Biochemist: The target is a response regulatory domain-containing protein from Chloroflexota: MNLTFITNHKGEAEPLKANTMAKILFIDDDTHTLSLMEQIALILGHSAILCPTAKDAMRMALETLPDLIMLDIHMQELNGFDVVKHLRNDEITMKTPIIILSASEPDFETEKAISVGADGFLPKPLTIRDLETVVAKFNI

The starting minibinder is: MIEVKIKLAEKILKNFKKISKDLIEYSQSPNWKYEEAEVFLEVIEILYKRLEELGKLSEEIKEILKNSIELVKYLEEIEKEKQ

Structural biologist: Nothing here is measured; the structures and all effects on binding are computed predictions.

Biochemist: Is the V39A mutant a poorer binder than our baseline, the starting design?

Structural biologist: Yes, it is predicted to be far poorer. Alanine still touches target L36 and P125, as valine does, but binder I19, E36 and E42 lose their contacts with target L36, P125 and I128, respectively. Valine's bulk may help seat the surrounding interface.

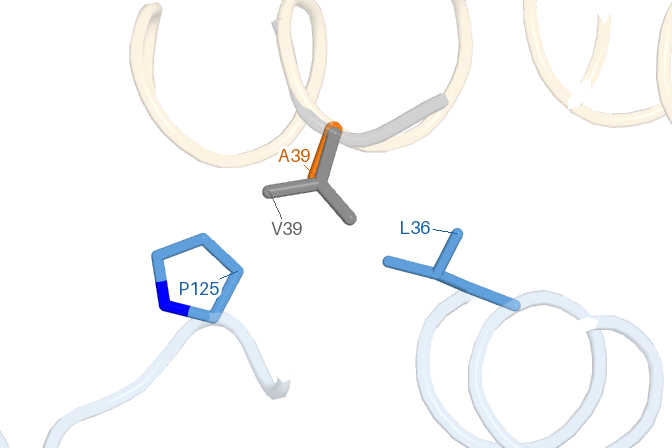
V39A beside target L36 and P125, with the old binder laid onto the new pose (old side chain gray, new one orange, target residues blue). Only one of the repeated predictions is pictured each time, with dashes for its possible hydrogen bonds; some don't hold up in repeat predictions, and the text doesn't count them.

Biochemist: True or false: with E36V, the binder no longer binds as well as the baseline.

Structural biologist: False; it is expected to bind about as well. The glutamate hydrogen-bonds to target T33 and lies against L36 and P125, while valine keeps only P125. Those extra contacts seem to bring little net benefit, but with no gain, E36 stays.

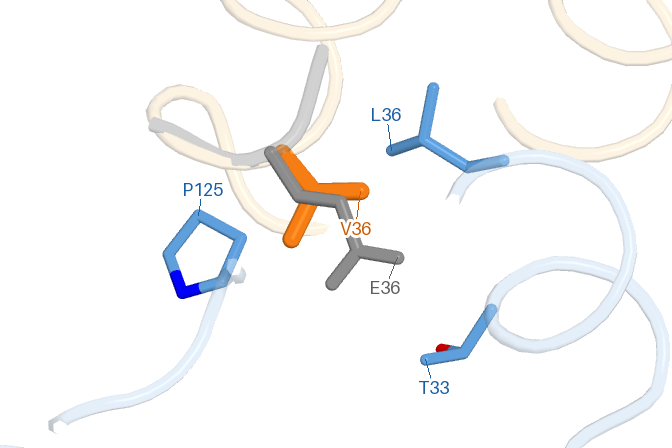
E36V with target T33, L36 and P125.

Biochemist: Is the interaction likely to be reinforced by E42K?

Structural biologist: No, the prediction is that it weakens. The glutamate, on the binder's second helix, rests against target I128, whereas lysine finds no lasting partner. Losing that packing may be the cost, though the charge reversal could also matter.

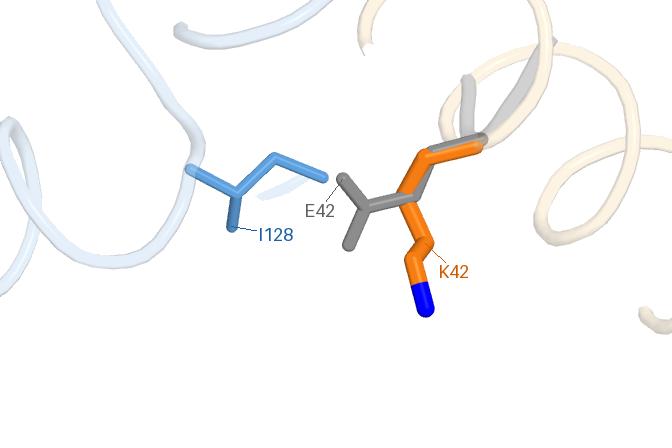
E42K near target I128.

Biochemist: Is M1N+L47Y a poorer binder than the baseline?

Structural biologist: No, it is predicted to be better, and becomes the new baseline. Binder position 1 has no stable contact either way. On the second helix, tyrosine keeps leucine's packing against target I43, and adds both packing and a hydrogen bond to Q39. A ring with a polar tip plausibly suits this mixed surface, although neither replacement appears alone.

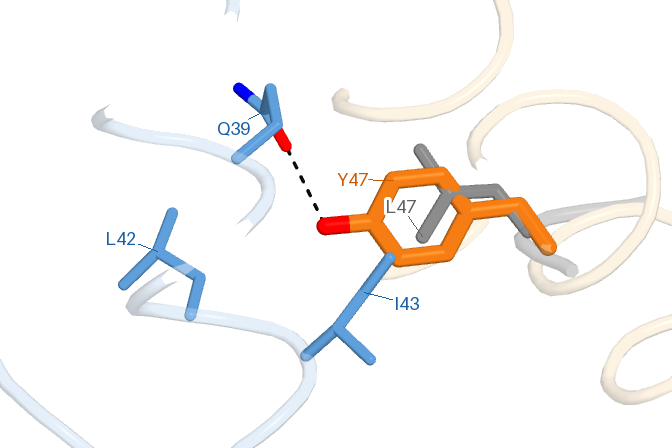
L47Y with target Q39, L42 and I43.

Biochemist: True or false: adding Y26L weakens binding.

Structural biologist: True, it is modelled to bind less well. Tyrosine on the binder's first helix lies against target H32, which leucine only grazes. An aromatic ring probably offers the histidine a better surface.

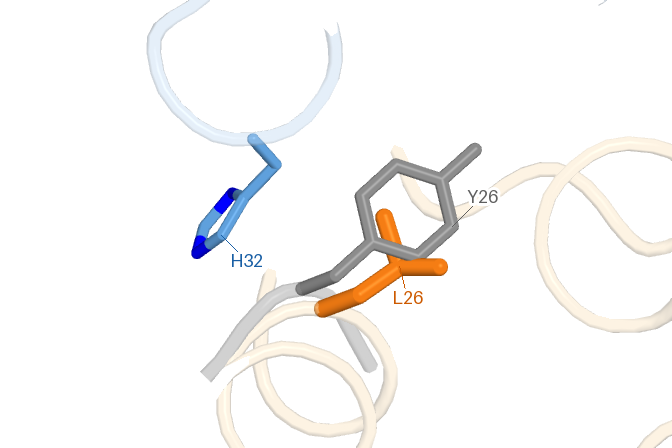
Y26L beside target H32.

Biochemist: Is F40R+R50K likely to reinforce the interaction?

Structural biologist: No, it is expected to undermine it severely. Binder F40 packs against target H32 and L36; arginine keeps L36 but trades the H32 packing for a hydrogen bond to its backbone. Lysine loses R50's hydrogen bond to the backbone of target I43, and bonds to target T33 and S35 also vanish, though binder D22 gains one to H32. A charge beside leucine may be costly, but either replacement could be responsible.

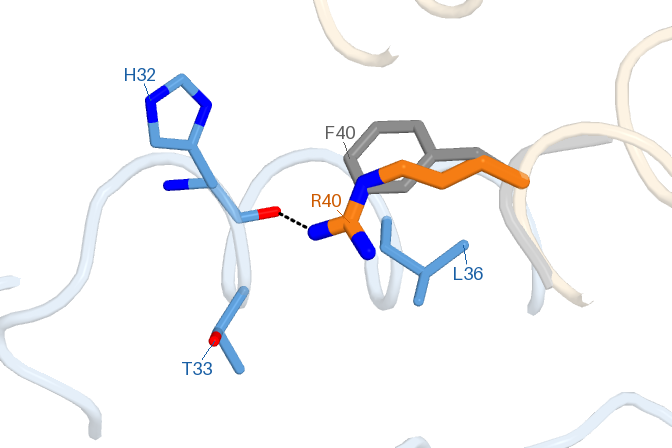
F40R with target H32, T33 and L36.

Biochemist: Is the D22L+E35P mutant a poorer binder?

Structural biologist: No, it is predicted to be equivalent, so the baseline stands. Leucine swaps aspartate's hydrogen bond to target S35 for packing, and proline touches target P125 as glutamate does. Binder K18 loses its bond to S35, and I19 and Y47 lose some packing. Gains and losses may cancel.

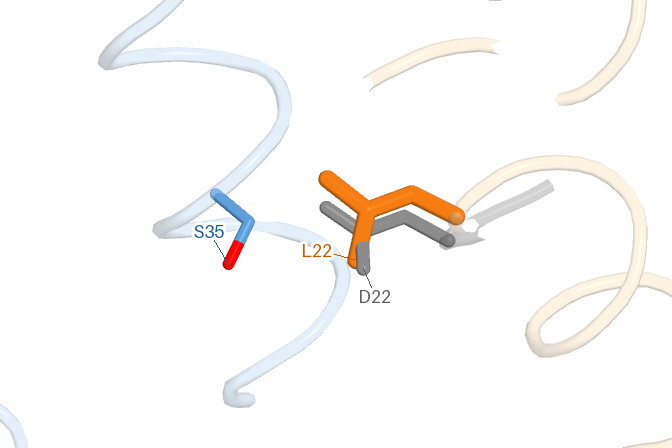
D22L beside target S35.

Biochemist: True or false: with E35M, the binder falls short of the baseline.

Structural biologist: False; computed binding is about the same, and E35 stays. Methionine also rests on target P125, though binder Y47 loses its packing against target Q39. The contact with proline apparently needs no charge.

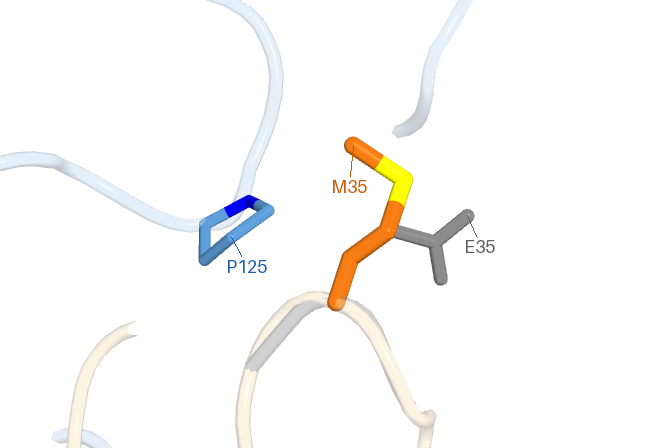
E35M beside target P125.

Biochemist: Is the interaction likely to be strengthened by E36Q+Y47R?

Structural biologist: No, it is predicted to be much weaker. Glutamine preserves the contacts with target T33, L36 and P125. Arginine still hydrogen-bonds to target Q39 but loses tyrosine's packing on Q39 and I43, and binder R50 lets go of the I43 backbone. That points toward the missing ring, without isolating it.

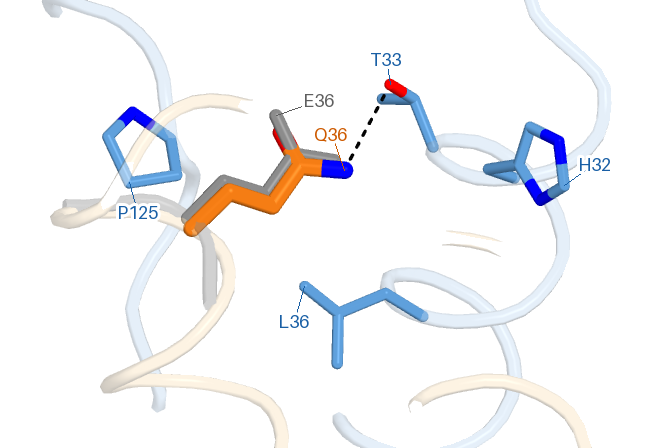
E36Q with target H32, T33, L36 and P125.

Biochemist: Is F40L a poorer binder than the baseline?

Structural biologist: Yes, far poorer in the prediction. Leucine keeps target L36 but loses H32. Binder Y26 also loses H32, I19 loses target L36, and E36 loses its bond to target T33. Being hydrophobic seems insufficient here; the phenyl ring may organize its neighbors.

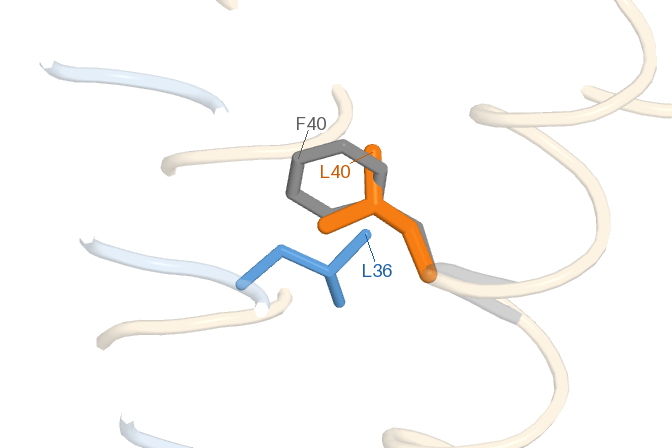
F40L beside target L36, with the old binder laid onto the new pose.

Biochemist: True or false: with I19K, the binder no longer binds as well.

Structural biologist: True, it is expected to bind far less well. Isoleucine on the first helix sits against target L36 and Q39. The mutant cannot be placed reliably, so its contacts are unknown, but burying a charge against leucine would probably be unfavorable.

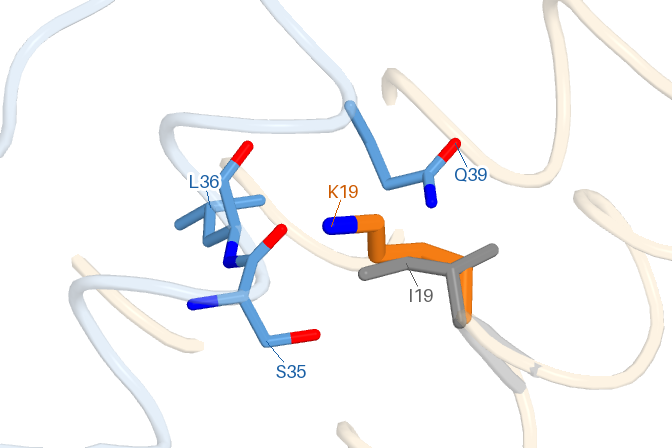
I19K laid onto the earlier design's pose, with target S35, L36 and Q39.

Biochemist: Is I19Q+V39Y likely to reinforce the interaction?

Structural biologist: No, predicted binding falls sharply, again without a trustworthy arrangement of the complex. In the baseline, both residues touch target L36, and binder V39 also meets P125 and T127. Glutamine may be too polar, tyrosine too large, or both.

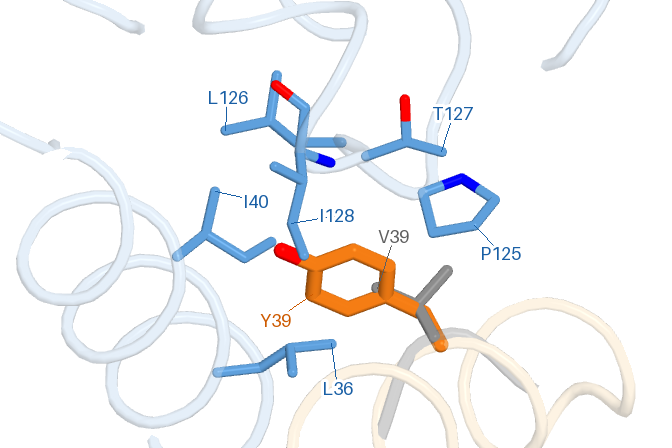
V39Y laid onto the earlier design's pose, with target L36, I40, P125, L126, T127 and I128.

Biochemist: Is the D22V mutant a poorer binder?

Structural biologist: No, it is predicted to be better, and joins M1N+L47Y in the baseline. Valine on the first helix gives up aspartate's hydrogen bond to target S35 and packs against both S35 and H32. Binder K18 also loses its bond to S35, while V43 gains contact with target L36. The leucine in D22L+E35P meets only S35, so reaching H32 may be what helps.

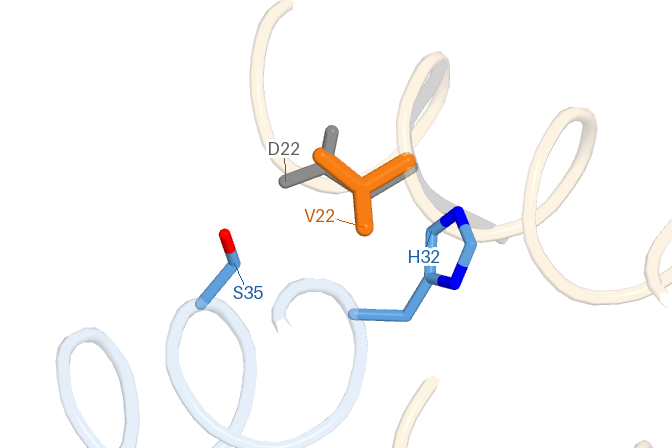
D22V with target H32 and S35.

Biochemist: True or false: Y26I+E42A binds less well than this new baseline.

Structural biologist: True, and the predicted loss is large. Isoleucine still touches target H32, but alanine loses glutamate's contact with target I128. Binder F40 also comes off H32, and I19 and E36 come off target L36. Both replacements may contribute to loosening the interface.

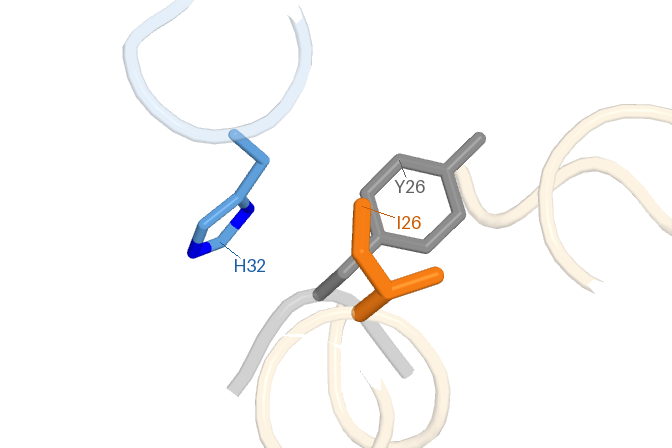
Y26I beside target H32.

Biochemist: Is the interaction likely to be reinforced by Y26N+R50Q?

Structural biologist: No, it is modelled as weaker. Asparagine keeps contact with target H32, but glutamine loses arginine's bond to the backbone of target I43. Binder F40 loses H32, and V43 loses target L36. The missing ring or the shorter reach at binder position 50 could explain it.

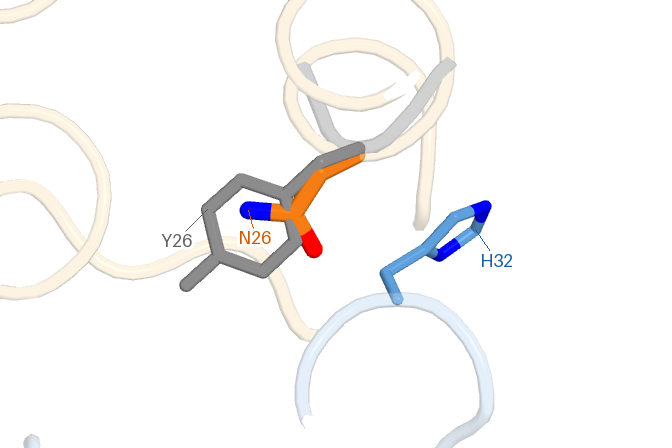
Y26N beside target H32.

Biochemist: Is S29N a poorer binder than the baseline?

Structural biologist: No, it is expected to be equivalent, and is not carried forward. This loop serine only brushes target H32, and asparagine makes no lasting contact. Binder F40 loses its H32 packing without evident cost, so that contact alone probably cannot explain the earlier losses.

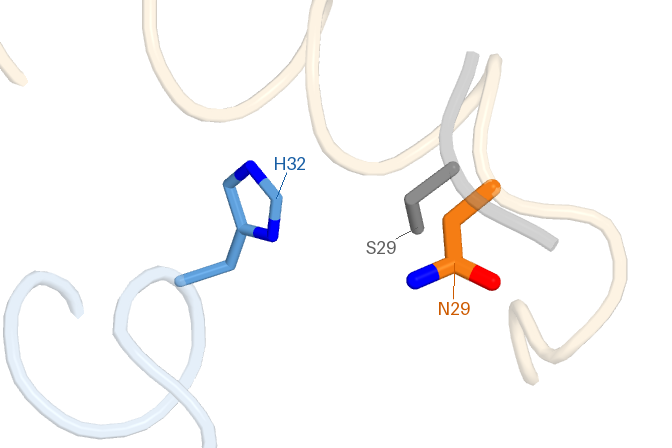
S29N near target H32.

Biochemist: Which design is best overall?

Structural biologist: M1N+D22V+L47Y, predicted to bind far better than the start, with a confidently modelled interface: NIEVKIKLAEKILKNFKKISKVLIEYSQSPNWKYEEAEVFLEVIEIYYKRLEELGKLSEEIKEILKNSIELVKYLEEIEKEKQ

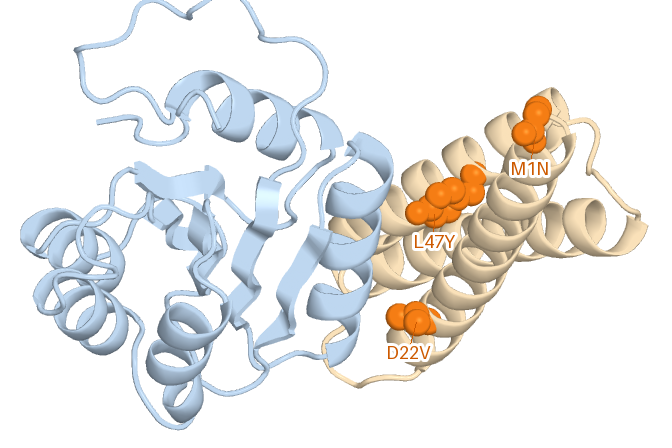
The final complex, with the target pale blue, the binder pale orange and the side chains of M1N+D22V+L47Y as orange spheres.

Biochemist: So what does this target want from a binder?

Structural biologist: The predictions favor a closely fitted hydrophobic center around target L36, supplied by binder I19, V39, F40 and V43. Beside it, target H32 favors an aromatic ring at binder position 26 and a compact, nonpolar valine at 22.

At the other end, binder V43, I46 and Y47 cover target I43, with the tyrosine also hydrogen-bonding to target Q39 and R50 reaching the I43 backbone. The support for Y47 and R50 comes only from paired replacements. Binder E42, against target I128, also looks worth keeping, while binder positions 29, 35 and 36 appear more tolerant.

The predictions argue against putting positive charge into the hydrophobic center, shrinking binder V39 or F40, or giving up the ring of Y26. On this surface, well-fitted packing seems to matter more than preserving every hydrogen bond.